# Reading a nanobody's interface with thioredoxin

The surface this nanobody covers on its target, a thioredoxin from Iamiaceae, is a stretch of helices and neighbouring loops rich in proline, alanine and glycine, with charged residues among them. Every structure and binding effect described here comes from computer prediction, not laboratory measurement.

Target: MHTPTTAHPSVRVLDEASFDEVVAAPDLPVLVDFWATWCGPCAPMADVLEAFAAAEAGRVVVASVDIDAHPGLARRFEVMSAPTLLLFVDGRPEGRWVGARGPGRLREDLAPHLARG

Starting nanobody: QVQLVESGGGLVQPGGSLRLSCAASGIDFSDSIAGWYRQAPGKQRELVARSFDDDYSSYADSVKGRFTISRDNDKSTVYLQMNSLKPEDTAVYYCNIADFSGDGYVYSESWGQGTQVTVSS

Modelled complex:
């Protein structure tokens, strides 16, 4: 049984049951990392995202989806490669970034979406 | 071609301190994850600490409160301050830099040659 992510320190792991509830939450934008184990840069990208989530706590929720475990979610959002980052605001996709990026570029990419503060 | 030069290792008594340095060349240090790993005889290499930027770092549980990682982006150098050293900290310490490419589908990872830290009474 996959346990829904709660109280995890930085990045919430999502499954098909928890995805819509988490991304529809109205308080904060939700950045979702669609990743796979066969994806070379996915592991270091996950480390970047853990750091980002901790640094931006209270301004963004960061989550992840294993696309091999949840291919329906990957198909639904047309995730064709990993890693792919999707940003959701009030349940609607508002940003899409394909491929890994380092901490500085991630912060630059997300800054326009986190400026309300 | 990335080059990493570690220094600062040595022999120290339990309770002592050492400061490791890793000078990097050939990379954009400011958009990189810089870290320290260690490998003791007969064990797998393990993460010790990582610096993601000036404001955020992470540590292995076994070193929290005793070790501090820091970076100087102007000098392309990452440091590991090791206090309250214990015999179990004895290992070869390796600097690691993970550098992301601009296209998003590759990254590069570079390792130093290692510096020996020995904690012995």
């Amino acid at each position: 049984m996959h346990t829904p992510t709660t109280a995890h320190p930085s990045v919430r792991v999502l499954d098909e049951a928890s995805f819509d509830e988490v991304v529809a939450a109205p308080d904060l934008p939700v950045l979702v990392d669609f990743w796979a184990t066969w994806c070379g840069p996915c592991a270091p990208m996950a480390d970047v995202l853990e750091a980002f989530a901790a640094a931006e706590a209270g301004r963004v929720v960061v989550a992840s989806v294993d696309i091999d475990a949840h291919p329906g979610l990957a198909r639904r959002f047309e995730v064709m490669s990993a890693p792919t980052l999707l940003l959701f605001v009030d349940g609607r996709p508002e940003g899409r970034w394909v491929g890994a990026r380092g901490p500085g570029r991630l912060r630059e990419d997300l800054a326009p979406h986190l400026a309300r503060g | 071609q990335v080059q990493l030069v570690e220094s600062g290792g040595g022999l120290v008594q339990p309770g002592g301190s050492l400061r490791l340095s890793c000078a990097a060349s050939g990379i954009d240090f400011s958009d990189s994850i810089a870290g320290w790993y260690r490998q003791a005889p007969g064990k797998q290499r393990e993460l010790v600490a990582r610096s993601f930027d000036d404001d955020y770092s992470s540590y292995a549980d076994s070193v929290k409160g005793r070790f501090t990682i820091s970076r100087d982006n102007d000098k392309s150098t990452v440091y590991l301050q090791m206090n309250s050293l214990k015999p179990e900290d004895t290992a070869v310490y390796y600097c690691n830099i993970a550098d992301f490419s601009g296209d998003g589908y590759v990254y590069s990872e570079s390792w130093g040659q290692g510096t020996q830290v020995t904690v012995s009474s």

Residues are numbered sequentially along each chain, not by an antibody scheme. Each variant is built on, and compared with, the best design so far, called the template.

## 1. Y56F/F100D

Q: Binder Y56 in CDR2 lies against target A51 and A54, while binder F100 in CDR3 covers target P44, V48 and A100 to G102. What happens to binding with Y56F/F100D?

A: Predicted binding deteriorates sharply, and the model finds no reliable pose. Burying a carboxylate on a largely nonpolar patch is the likelier culprit, though the lost tyrosine hydroxyl may contribute.

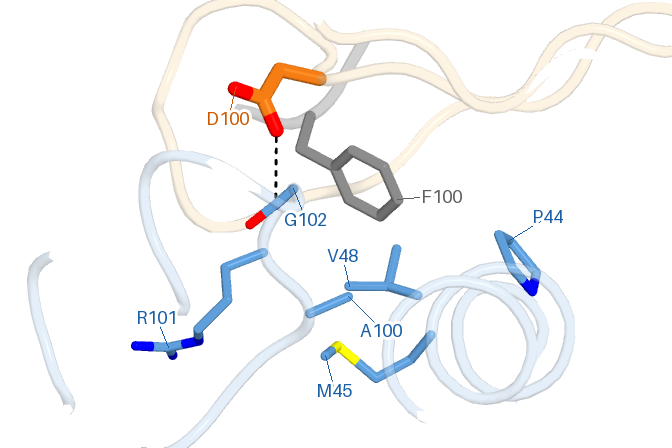
F100D near target P44, V48 and A100, with the old side chain gray, the new one orange and target residues blue. Only one of the repeated predictions is pictured each time, with dashes for its possible hydrogen bonds; some don't hold up in repeat predictions, and the text doesn't count them.

## 2. F100E/Y107E

Q: Beside binder F100 on its nonpolar patch, CDR3's Y107 rests on target P41 and P44. What is the binding outcome of F100E/Y107E?

A: A large predicted reduction, with no dependable placement. Aromatic rings stack well on prolines, whereas glutamates probably shed water here for little return.

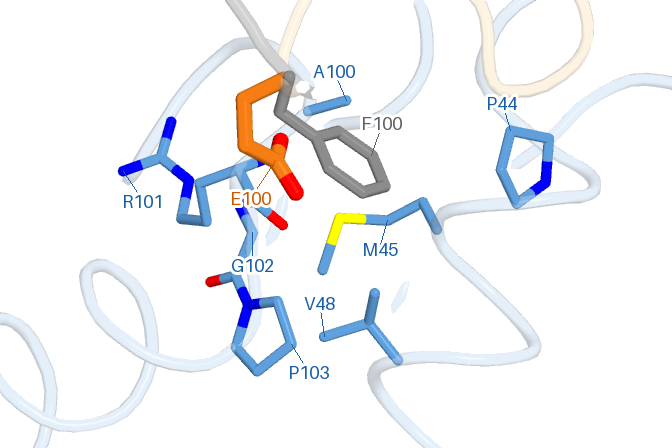
F100E overlaid on the template's pose, near target P44, V48 and R101.

## 3. R50K/Y107R

Q: Binder R50 in CDR2 forms a salt bridge with target D47, and binder Y107 covers the prolines. Is R50K/Y107R tolerated without loss of affinity?

A: No, predicted affinity falls steeply and the pose becomes uncertain. Lysine keeps the charge but has less reach, and arginine may replace the ring poorly; either could be responsible.

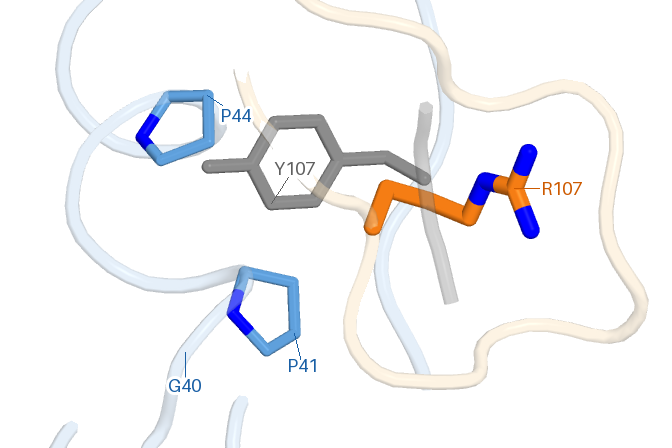
Y107R beside target G40, P41 and P44.

## 4. I33V/D53T

Q: Binder I33 in CDR1 touches target V48 and P103, and binder D53 in CDR2 pairs with target R107. Does the I33V/D53T variant hold on as well as before?

A: Yes, and it is predicted to hold better. V33 keeps only target P103, while T53 contacts P103 and R107. Binder D55 takes over the salt bridge to R107, so threonine may add packing without sacrificing charge pairing. Neither mutation is tested alone, and both enter the template.

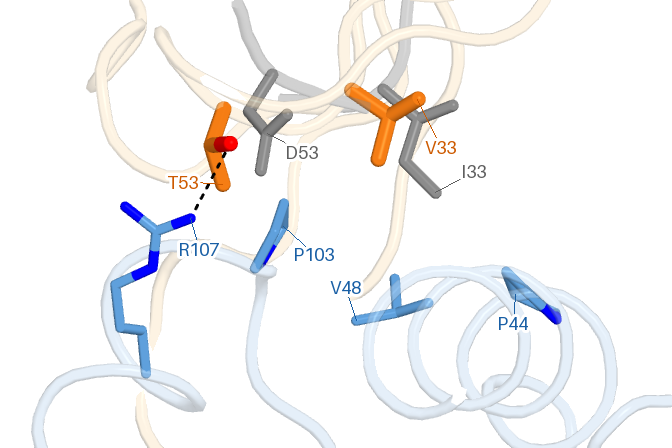
I33V/D53T with target V48, P103 and R107.

## 5. S101L/Y105F

Q: In CDR3, binder S101 grazes target R105, and binder Y105 only brushes target P41, S81, A82 and V98. Is binding impaired by S101L/Y105F?

A: Not at all; the prediction is enhanced binding. F105 settles against target S81, V98 and G99, and binder F100 extends to target P41 and M45. L101 makes no lasting contact. Losing the hydroxyl may let the ring seat more closely, although leucine could also shape the loop. Both are carried forward.

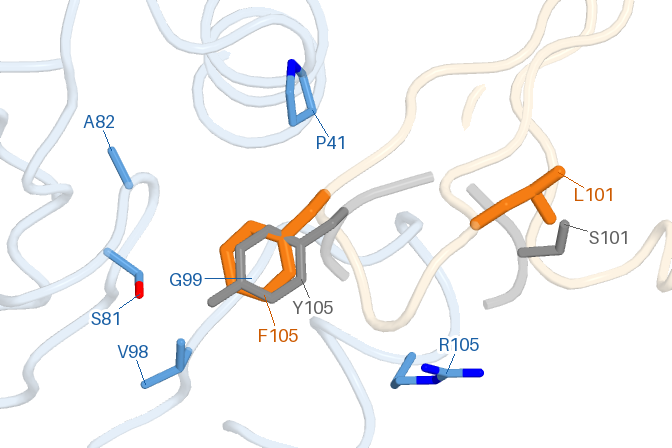
S101L/Y105F with target S81, V98, G99 and R105.

## 6. T53A/Y56L

Q: Binder T53 leans on target R107, and binder Y56 spans target A51 and A54. How does T53A/Y56L alter recognition of the target?

A: Predicted recognition worsens. A53 scarcely reaches R107, and L56 retains only A51. Both side chains shrink, plausibly leaving this edge of the interface less well covered.

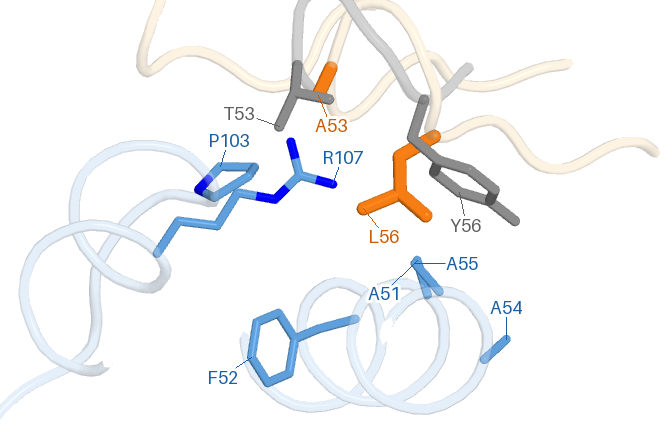
T53A/Y56L near target A51, A54 and R107.

## 7. G104Q/Y107N

Q: Binder G104 makes a backbone hydrogen bond with the backbone of target A100, and binder Y107 sits on target P41 and P44. What happens to binding with G104Q/Y107N?

A: Binding probably deteriorates severely; no convincing pose emerges. Glutamine may disfavor a backbone shape that glycine allows, and asparagine offers the prolines little surface.

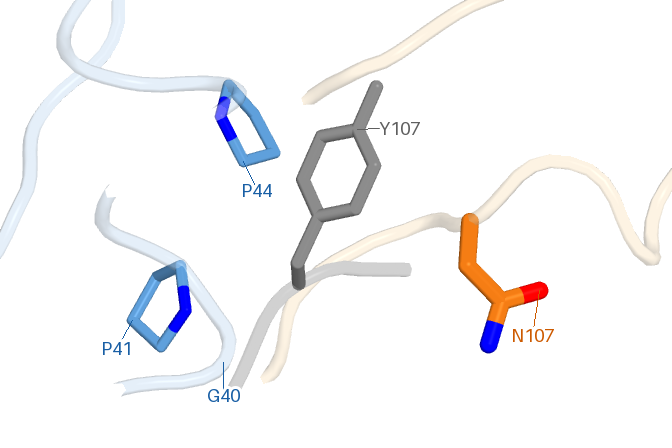
Y107N overlaid on the template's pose, beside target G40, P41 and P44.

## 8. F52H/Y107E

Q: Binder F52 in CDR2 nestles among target D47, V48, A51 and P103, while binder Y107 covers the prolines. What is the binding outcome of F52H/Y107E?

A: A large computed reduction, without a trustworthy pose. Both mutations put more polar groups on mostly nonpolar surfaces, which may explain the loss.

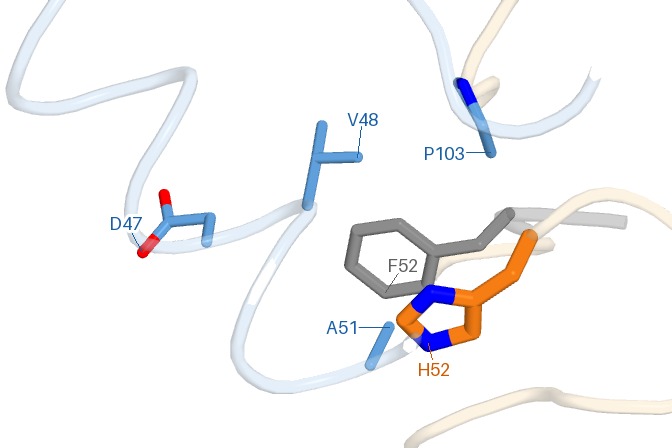
F52H overlaid on the template's pose, among target D47, V48, A51 and P103.

## 9. D31Y/Y56R

Q: Binder D31 in CDR1 touches target G102 and hydrogen-bonds to the backbone of target G104 and R105. Binder Y56 lies on target A51 and A54. Is D31Y/Y56R tolerated without loss of affinity?

A: No, much predicted affinity is lost, and the binder cannot be placed reliably. Aspartate suits the exposed backbone amides at a helix's start, a role tyrosine is unlikely to fill. Arginine may also match the alanines poorly.

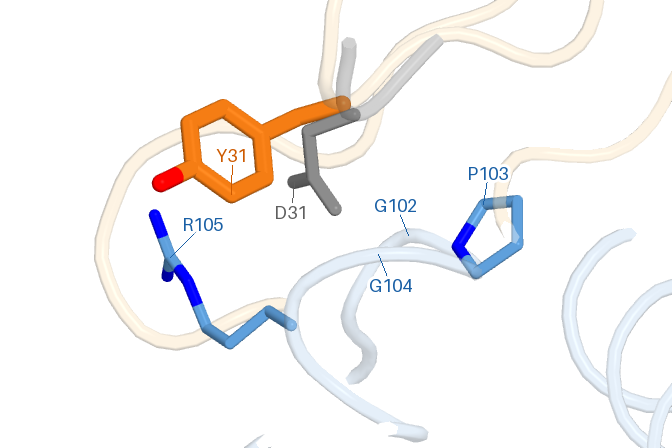
D31Y overlaid on the template's pose, near target G102, G104 and R105.

## 10. T53R/F105W

Q: Binder T53 contacts target R107, and binder F105 fits against target S81, V98 and G99. Does the T53R/F105W variant hold on as well as before?

A: No, it is expected to hold far less well, and its pose is unresolved. The new arginine could repel target R107, and tryptophan could be too bulky for its site.

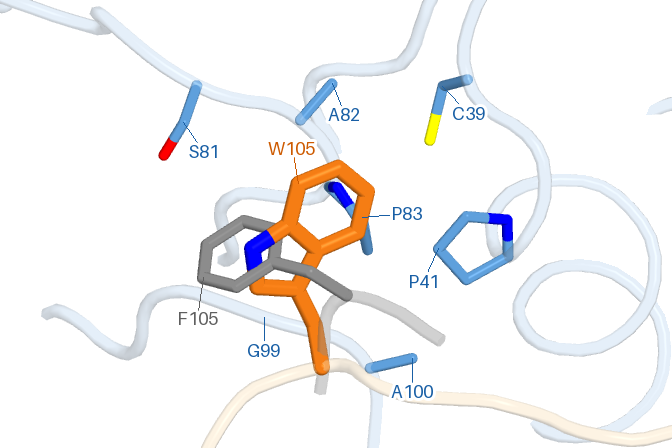
F105W near target S81, A82, P83 and G99.

## 11. F100Y/Y107R

Q: Binder F100 now touches target P41, P44, M45, V48 and A100 to G102, with binder Y107 sharing the prolines. Is binding impaired by F100Y/Y107R?

A: Yes, heavily in the prediction, which yields no settled pose. An added hydroxyl may not fit at position 100, but Y107R also appears in an earlier loss, so tyrosine cannot be singled out.

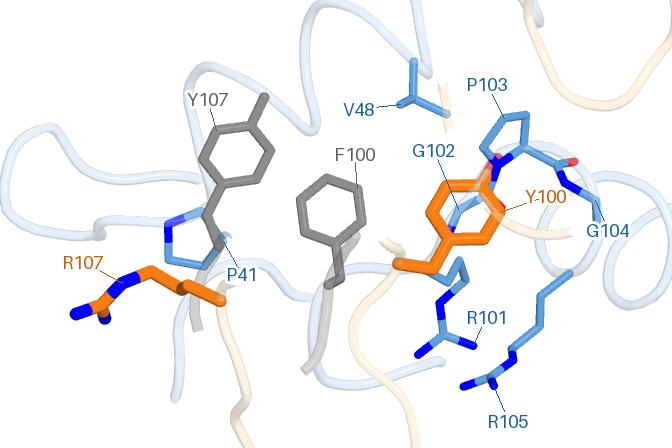
F100Y/Y107R overlaid on the template's pose, with target P41, V48 and R101.

## 12. A98I/V106T

Q: In CDR3, binder A98 has no regular target contact, and binder V106 just grazes target P41. How does A98I/V106T alter recognition?

A: Predicted recognition improves. I98 only brushes target P44, and T106 only brushes P41, so their own contacts do not explain it. Elsewhere, binder T53, Y56 and F105 pick up target P103, A55 and A82 respectively, suggesting a subtly better seating of the loops. Both mutations join the template.

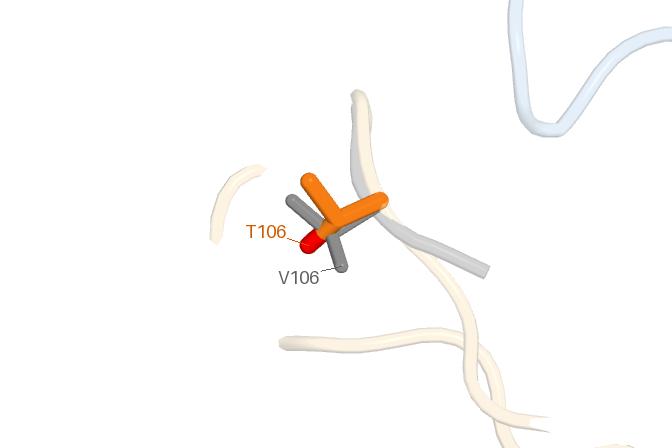
V106T, with no target residue near enough to draw.

## 13. F100S/Y107N

Q: Binder F100 fills its broad patch, and binder Y107 covers target G40, P41 and P44. What happens to binding with F100S/Y107N?

A: Modelled binding deteriorates greatly, and the binder adopts a different pose. S100 meets only target A100, with a hydrogen bond between their backbones, and N107 loses regular contact. Small polar residues apparently cannot anchor the loop as the rings do.

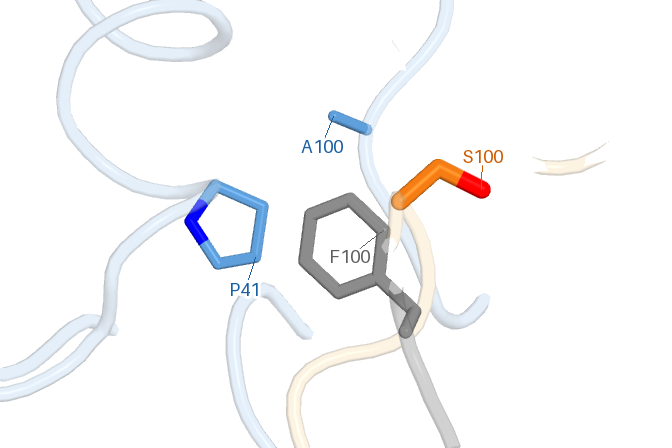
F100S near target P41 and A100, with the old binder overlaid on the new pose.

## 14. S58T/G102A

Q: Neither binder S58 in CDR2 nor binder G102 in CDR3 touches the target consistently. What is the binding outcome of S58T/G102A?

A: No meaningful predicted shift. Binder D31 gains a hydrogen bond to the backbone of target G102, but the new side chains stay clear of the target, probably why they matter little. The template is unchanged.

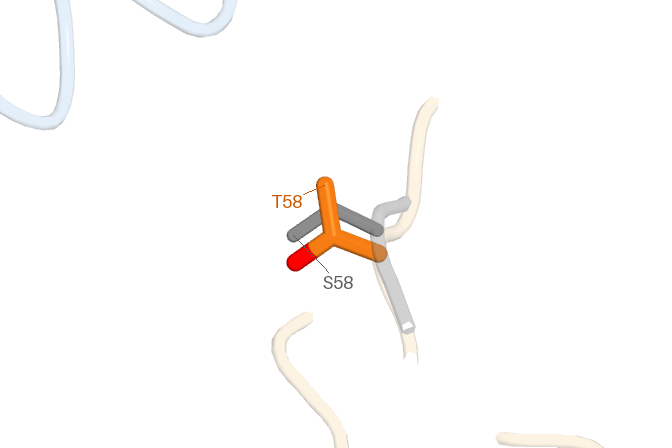
S58T, with no target residue within drawing range.

## 15. F52R/F105L

Q: Binder F52 contacts target D47, V48, A51 and P103, and binder F105 contacts target S81, A82, V98 and G99. Is F52R/F105L tolerated without loss of affinity?

A: No, predicted affinity drops substantially. R52 forms a salt bridge with target D47 but gives up V48 and P103, while L105 merely skims target P41 and A82. Binder D55 also loses target R107. The new charge pair and added CDR1 contacts seem not to repay the lost aromatic packing.

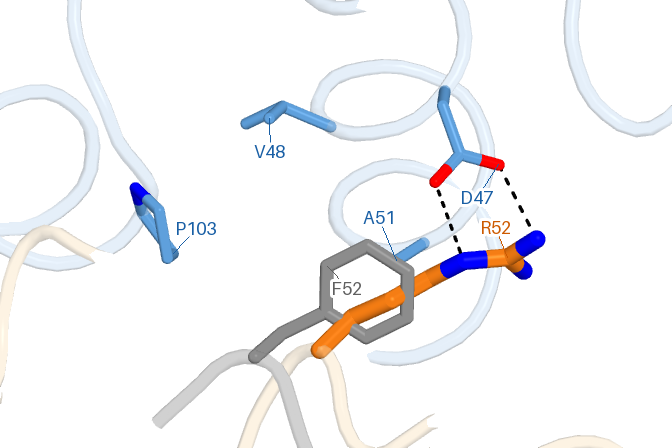
F52R among target D47, V48, A51 and P103.

## 16. F100L/F105M

Q: Binder F100 covers the patch around target P44 and V48, and binder F105 the one around target S81 and V98. Does the F100L/F105M variant hold on as well as before?

A: No, it is predicted to hold less well. L100 keeps target P44, M45, R101 and G102 but loses P41, V48 and A100; M105 only grazes target P41. Hydrophobicity alone seems insufficient without the rings' shape.

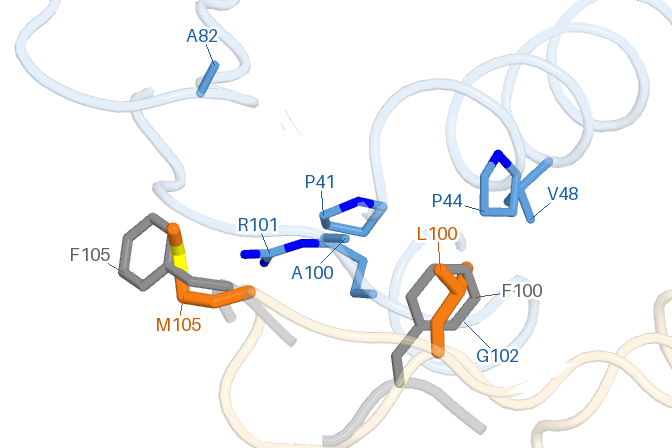
F100L/F105M with target P41, P44, V48 and A82.

## What this target wants

The best design is variant 12, carrying I33V/D53T/A98I/S101L/Y105F/V106T. It is predicted to bind far better than the start, with a confidently modelled interface.

Final nanobody: QVQLVESGGGLVQPGGSLRLSCAASGIDFSDSVAGWYRQAPGKQRELVARSFTDDYSSYADSVKGRFTISRDNDKSTVYLQMNSLKPEDTAVYYCNIIDFLGDGFTYSESWGQGTQVTVSS

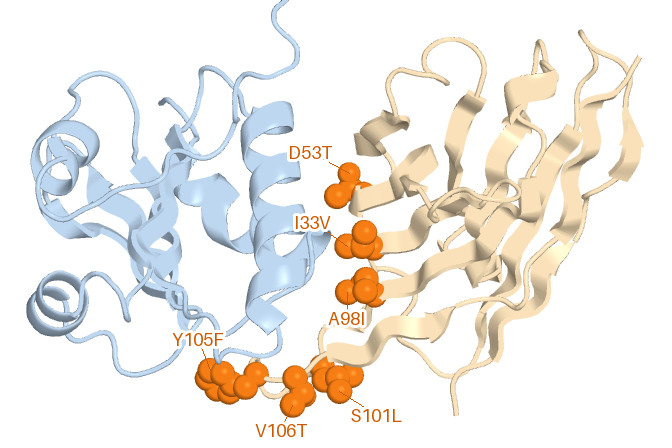
The final complex, with the target pale blue, the binder pale orange and side chains that differ from the start as orange spheres.

The predictions favor aromatic rings on the target's nonpolar surfaces: binder F100 over target P41, P44, M45 and V48; binder Y107 on target P41 and P44; binder F52 and Y56 along the helix bearing target A51; and binder F105 against target S81, A82, V98 and G99. Modest side chains, V33 and T53, suit target P103.

Around these, they favor matched polar partners: binder D31 at the backbone of target G104 and R105, binder R50 with target D47, binder D55 with target R107, and binder G104 against the backbone of target A100.

They disfavor replacing the rings with charged, small polar or aliphatic residues, and probably extra bulk at binder position 105 or positive charge facing target R107. Because every variant pairs mutations, each single-position preference remains an inference.